The target was a HEPN domain-containing protein from Nitrospirota, possibly represented here by a single domain. Its binding site was a largely helical surface bordered by loops.

Target sequence: MTDEAIPKEIARALEVLGLTLPVTTEDLERAKRVQLYTWNPARYANLTNNPKKYMEAYKKAEEMTSLVEASYALLCAVLVPDDTPDNSSPL

Starting 78-residue minibinder: SNRARLLRILIRLIRRKIRQFKRAKRRLKEILKYEVPKIGSGMERFFAMRAYKRKIAAAQIVIDVLKGVLAQLQRALQ

All structures and outcomes described here came from computational prediction, and no affinity was measured.

The site included the target's acidic E62 and E69, its nonpolar A70, A73, L74 and A77, and its loop residues P90 and L91. The binder's first helix lay against A77 and the loop, while its second ran across the target from E62 to L74 and E9. Each design was compared with the parent, the best design up to that point.

## Design 1: R27E and F46R

Combining R27E in the first helix with F46R in the second gave a predicted loss. In the parent, R27 only grazed target S89, and F46 had no consistent partner. The variant could not be placed reliably, and these sparse contacts did not explain the loss.

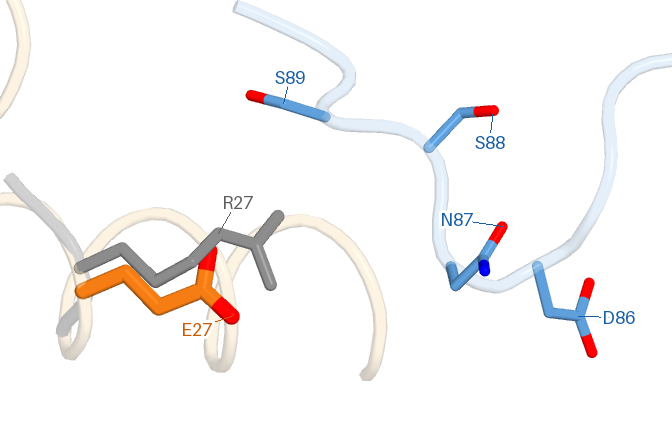
Binder edit R27E near target D86, N87, S88 and S89, with the old side chain gray, the new one orange and target residues blue. Only one of the repeated predictions is pictured each time, with dashes for its possible hydrogen bonds; only those that persist from model to model count as bonds in the text.

## Design 2: K17H

K17H, in the first helix, came out ahead in the prediction and was carried forward. Lysine had rested against target A77 and formed a salt bridge with target D82. Histidine gave up the bridge but stayed against A77 and hydrogen-bonded to its backbone. Elsewhere, binder Q72 gained a hydrogen bond to target E9. Either new bond may have contributed.

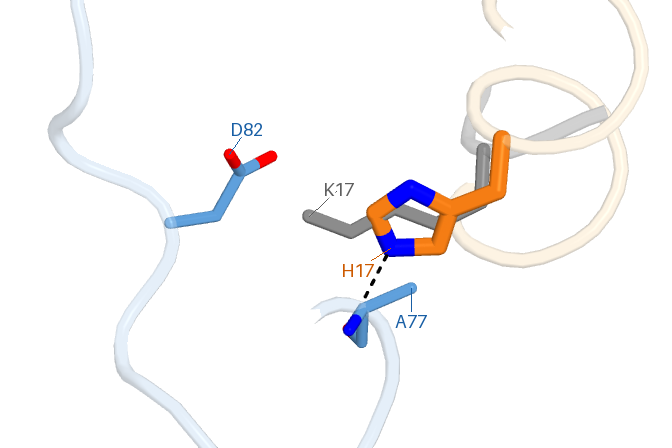
Binder edit K17H beside target A77 and D82.

## Design 3: F21Y

The first-helix edit F21Y was predicted to be severely damaging. Phenylalanine had nestled among target A73, P90 and L91, whereas the tyrosine variant had no dependable binding mode. The added hydroxyl plausibly crowded this nonpolar patch or was buried without a hydrogen-bond partner.

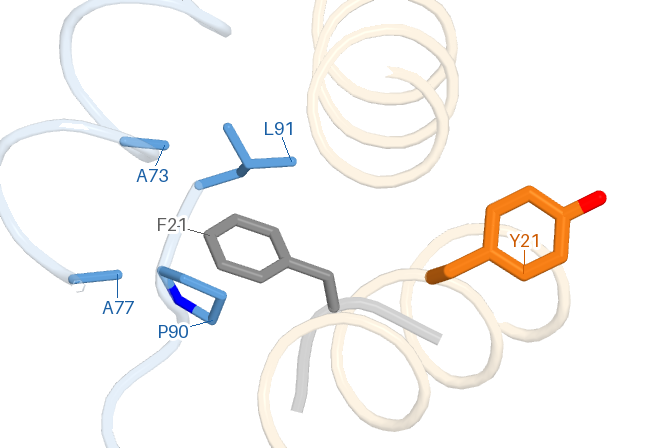
Binder edit F21Y, laid onto the parent's pose, with target A73, A77, P90 and L91.

## Design 4: R50W

With R50W in the second helix, the design was far inferior by the score. Arginine had formed a salt bridge with target E62. Tryptophan instead touched target P41, Y58, E62 and T65 and hydrogen-bonded to Y58. Meanwhile, binder R54 switched its salt bridge from target E62 to E69 and lost its backbone hydrogen bond with target S66. The aromatic contacts apparently could not compensate for the disturbed polar network.

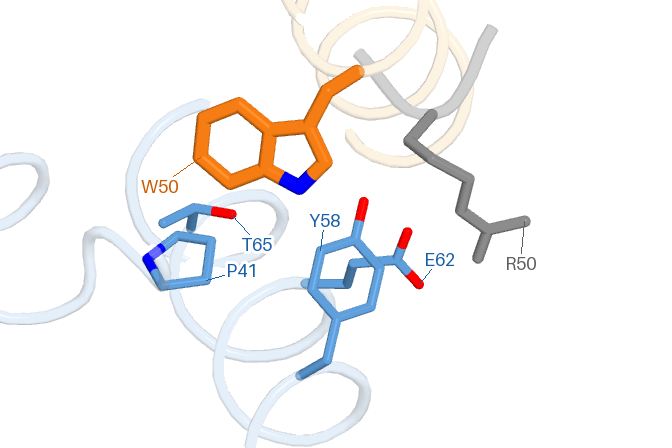
Binder edit R50W among target P41, Y58, E62 and T65.

## Design 5: R54E

A large predicted loss followed R54E, one turn further along. Arginine had lain against target E62 and T65, with a salt bridge to E62 and a backbone hydrogen bond to S66. No reliable complex emerged with glutamate, probably because the charge reversal replaced attraction to an acidic surface with repulsion.

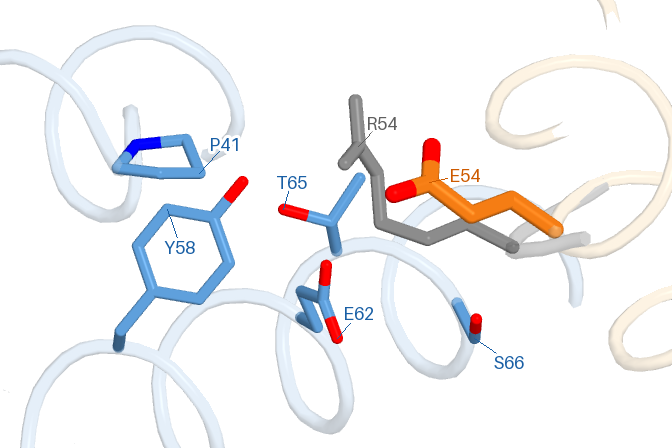
Binder edit R54E with target E62, T65 and S66.

## Design 6: Q20R and A58I

Q20R in the first helix and A58I in the second together came out far behind in the prediction. Q20 had only brushed target P90, while A58 sat against target S66, E69 and A70. The variant's placement was uncertain. Branched isoleucine may have been too bulky for that close approach, although neither edit was tested alone.

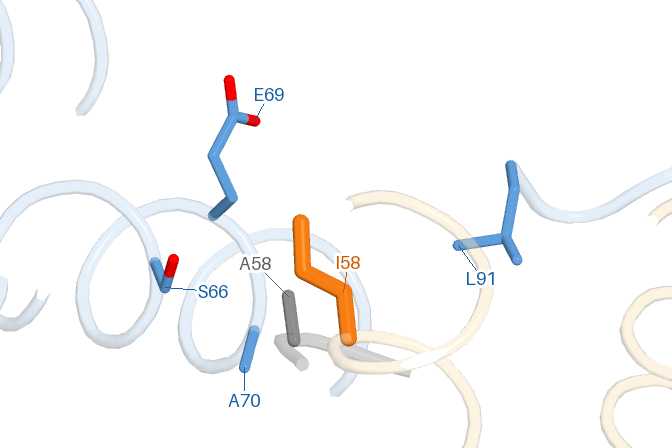
Binder edit A58I facing target S66, E69, A70 and L91.

## Design 7: I9S

I9S, in the first helix, was predicted to be advantageous, and this design became the parent. Neither isoleucine nor the smaller, polar serine made a persistent contact with the target, so the interface offered no explanation.

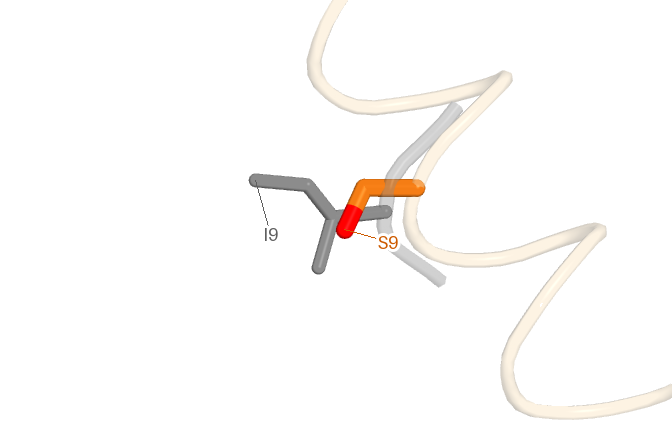
Binder edit I9S, with no target residue close enough to be drawn.

## Design 8: R54Q and V62A

The second-helix pair R54Q and V62A was predicted to diminish binding sharply. In the parent, R54 touched target P41, E62 and T65, and V62 met target A70. The variant found no convincing position. Neutral glutamine could not preserve the salt bridge to target E62, and alanine offered less nonpolar surface, so either edit could have been responsible.

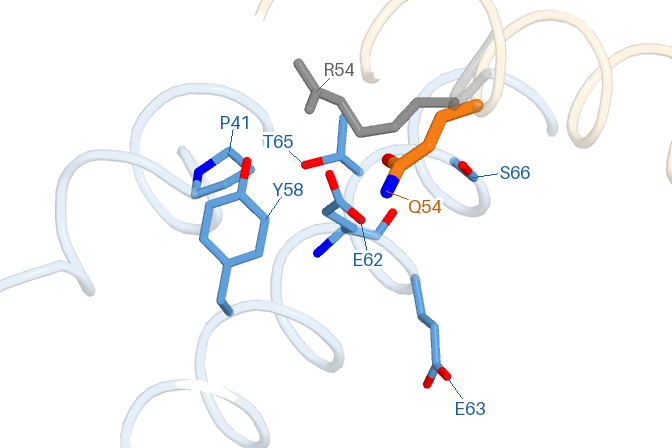
Binder edit R54Q, laid onto the parent's pose, near target P41, E62, T65 and S66.

## Design 9: Q20V and R54Y

Q20V with R54Y produced a large predicted loss. Valine settled against target P90, which glutamine had scarcely reached. Tyrosine retained contact with target E62 and T65, but replaced the salt bridge to E62 with a hydrogen bond. Among other shifts, binder R50 also lost its bridge to target E62, and binder F21 moved from target L91 to A77. Lost charge pairing was a likely cause, though the edits were not separated.

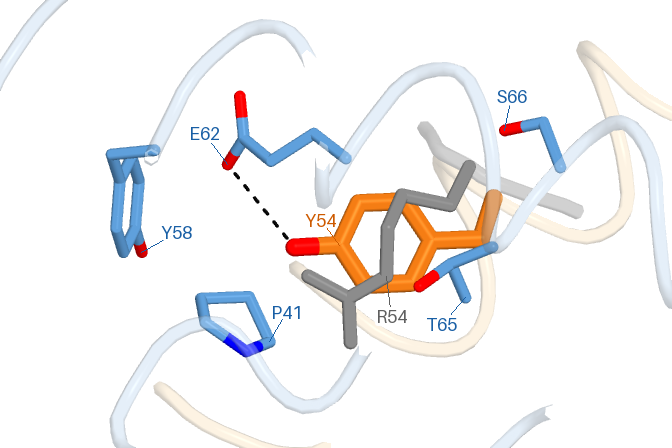
Binder edit R54Y with target Y58, E62 and T65.

## Design 10: L66D

L66D, in the second helix, was markedly inferior by the score. Leucine had made a hydrophobic contact with target L74, and the aspartate variant could not be positioned with confidence. Burying a charge against that leucine would probably have cost hydration with little in return.

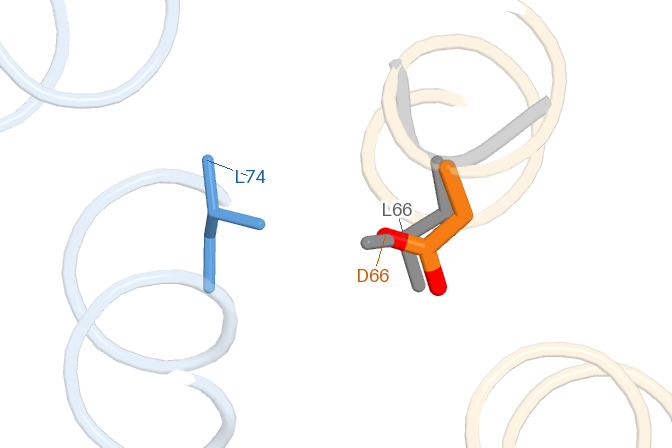
Binder edit L66D, laid onto the parent's pose, beside target L74.

## Design 11: H17Y

The edit H17Y came out behind in the prediction. Like histidine, tyrosine leaned on target A77 and hydrogen-bonded to its backbone. The larger ring thus added no interaction, and the unchanged contacts left the loss unexplained.

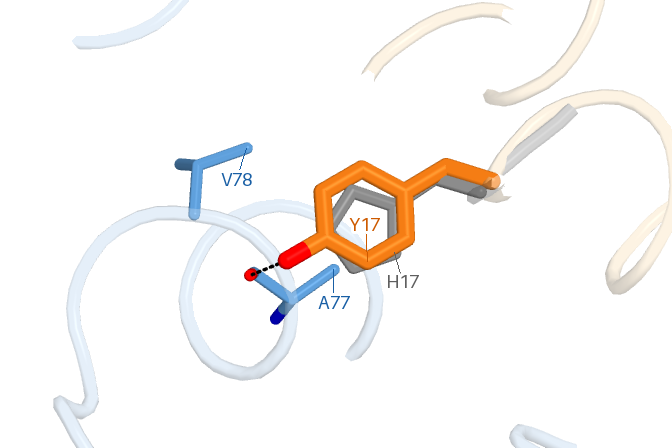
Binder edit H17Y next to target A77 and V78.

## Design 12: A58R and V62F

Together, A58R and V62F were predicted to be highly damaging. On successive turns of the second helix, A58 had fitted against target S66, E69 and A70, and V62 against A70. No trustworthy arrangement was obtained with the larger side chains. Either might have held the helices apart, outweighing any attraction between arginine and target E69.

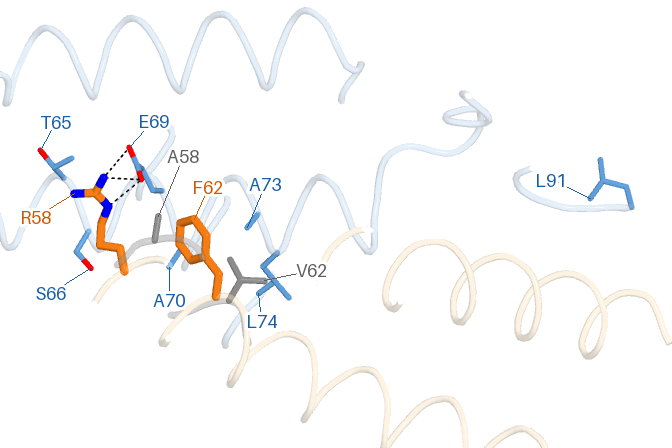
Binder edits A58R and V62F opposite target S66, E69, A70, A73 and L74.

## Design 13: V65A and V69I

V65A and V69I, late in the second helix, were jointly predicted to boost binding, and both were kept. Alanine preserved valine's contacts with target E9 and L74. Whereas V69 had reached only target E9, isoleucine also met P7 and I10. Binder V62 gained contact with target L74, while binder Q72 lost its hydrogen bond to target E9. Shrinking one side chain and extending its neighbor may have improved the fit, but neither edit could be credited alone.

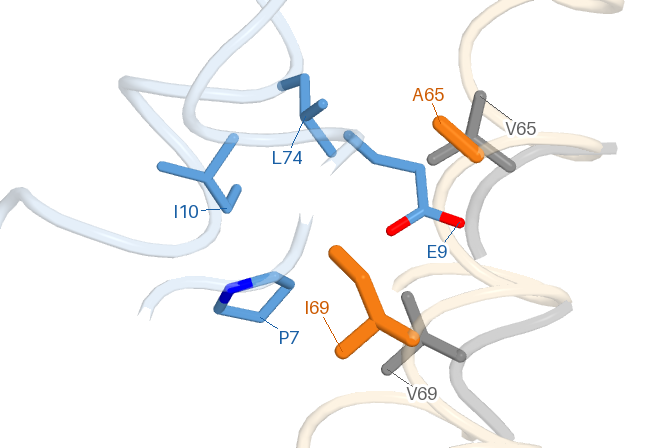
Binder edits V65A and V69I with target P7, E9, I10 and L74.

## Design 14: F46Y

F46Y was predicted to be tolerated, with essentially no change, and the parent was retained. Phenylalanine had only skimmed target Y58, and tyrosine made no lasting contact. At this peripheral position, the hydroxyl could presumably remain in solvent.

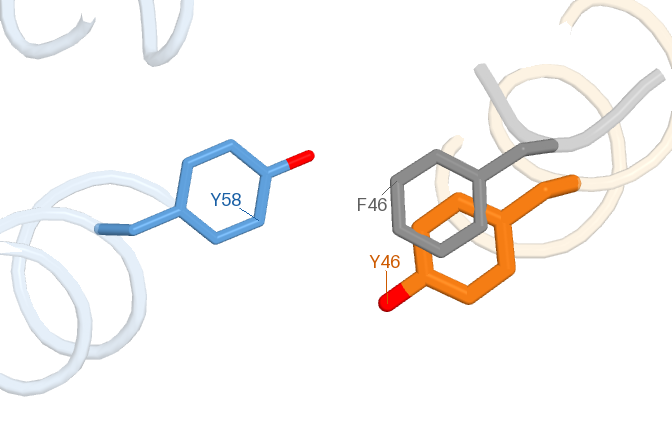
Binder edit F46Y near target Y58.

## Design 15: H17K

The reversion H17K came out about level in the prediction, so histidine stayed. Lysine still touched target A77, but exchanged the backbone hydrogen bond for a salt bridge with target D82. Histidine's earlier advantage was therefore not reproduced and may have depended on the rest of the sequence.

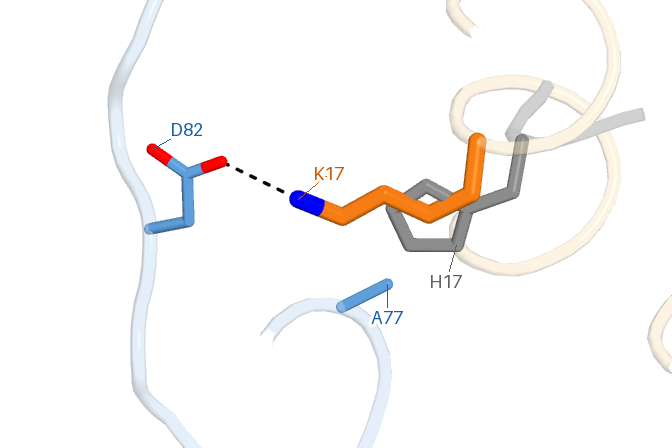
Binder edit H17K beside target A77 and D82.

## Design 16: A65P

A65P brought a large predicted loss. Proline kept alanine's contacts with target E9 and L74, although binder A58 no longer touched target E69. Because proline lacks the amide hydrogen needed for helical hydrogen bonding, it probably strained or bent the second helix.

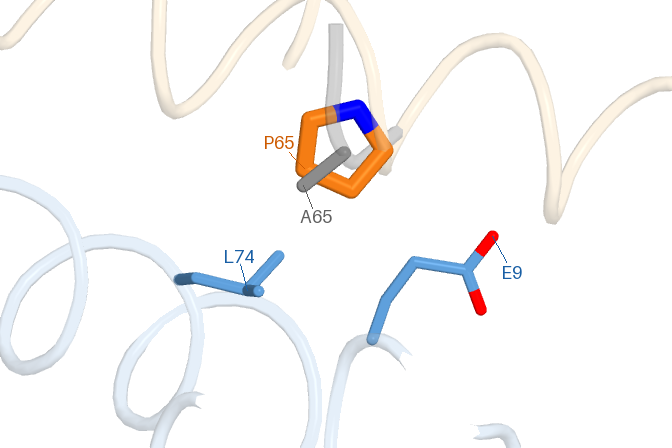
Binder edit A65P against target E9 and L74.

## Design 17: A24Y and A58E

A24Y in the first helix, combined with A58E in the second, was inferior by the score. Tyrosine extended alanine's contact with target P90 to S89 and L91. Glutamate hydrogen-bonded to target S66, but lost contact with A70 and lay against the like-charged E69. Binder R54 also lost its contacts with target P41 and T65 and its backbone bond to S66. Crowding or repulsion at binder position 58 was a plausible cause, though A24Y could not be excluded.

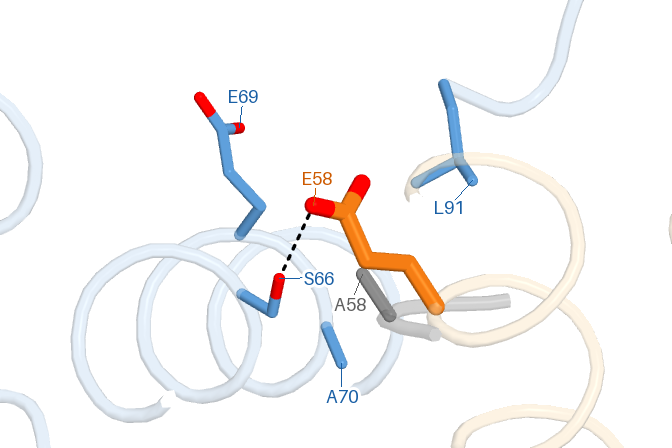
Binder edit A58E facing target S66, E69, A70 and L91.

## The preferred design and its interface

Design 13 was the best overall. It carried I9S, K17H, V65A and V69I, came out far ahead of the start in the prediction, and had a confidently modelled interface.

Its sequence: SNRARLLRSLIRLIRRHIRQFKRAKRRLKEILKYEVPKIGSGMERFFAMRAYKRKIAAAQIVIDALKGILAQLQRALQ

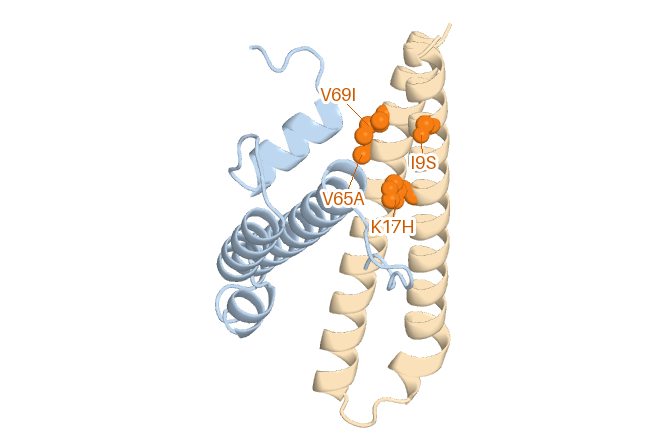
The whole final complex, with the target pale blue, the binder pale orange and side chains that differ from the start as orange spheres.

The predictions favored a binder that met the target's acidic residues with positive charge: R50 and R54 paired with target E62, and K55 with target E69. Further along the second helix, they favored a small alanine at position 58, followed by nonpolar I61, V62 and L66 over target A70 and L74. Alanine at binder position 65 together with isoleucine at 69 suited the surface around target P7, E9 and I10. On the first helix, phenylalanine was preferred at position 21, against target A73, P90 and L91, while position 17 accepted histidine or lysine beside target A77 in the best design.

The predictions disfavored replacing either arginine facing target E62, even with an aromatic residue that made new contacts. They also argued against tyrosine at binder positions 17 and 21, aspartate at 66 and proline at 65. Every design that enlarged binder position 58 fell behind as well, although each carried a second edit.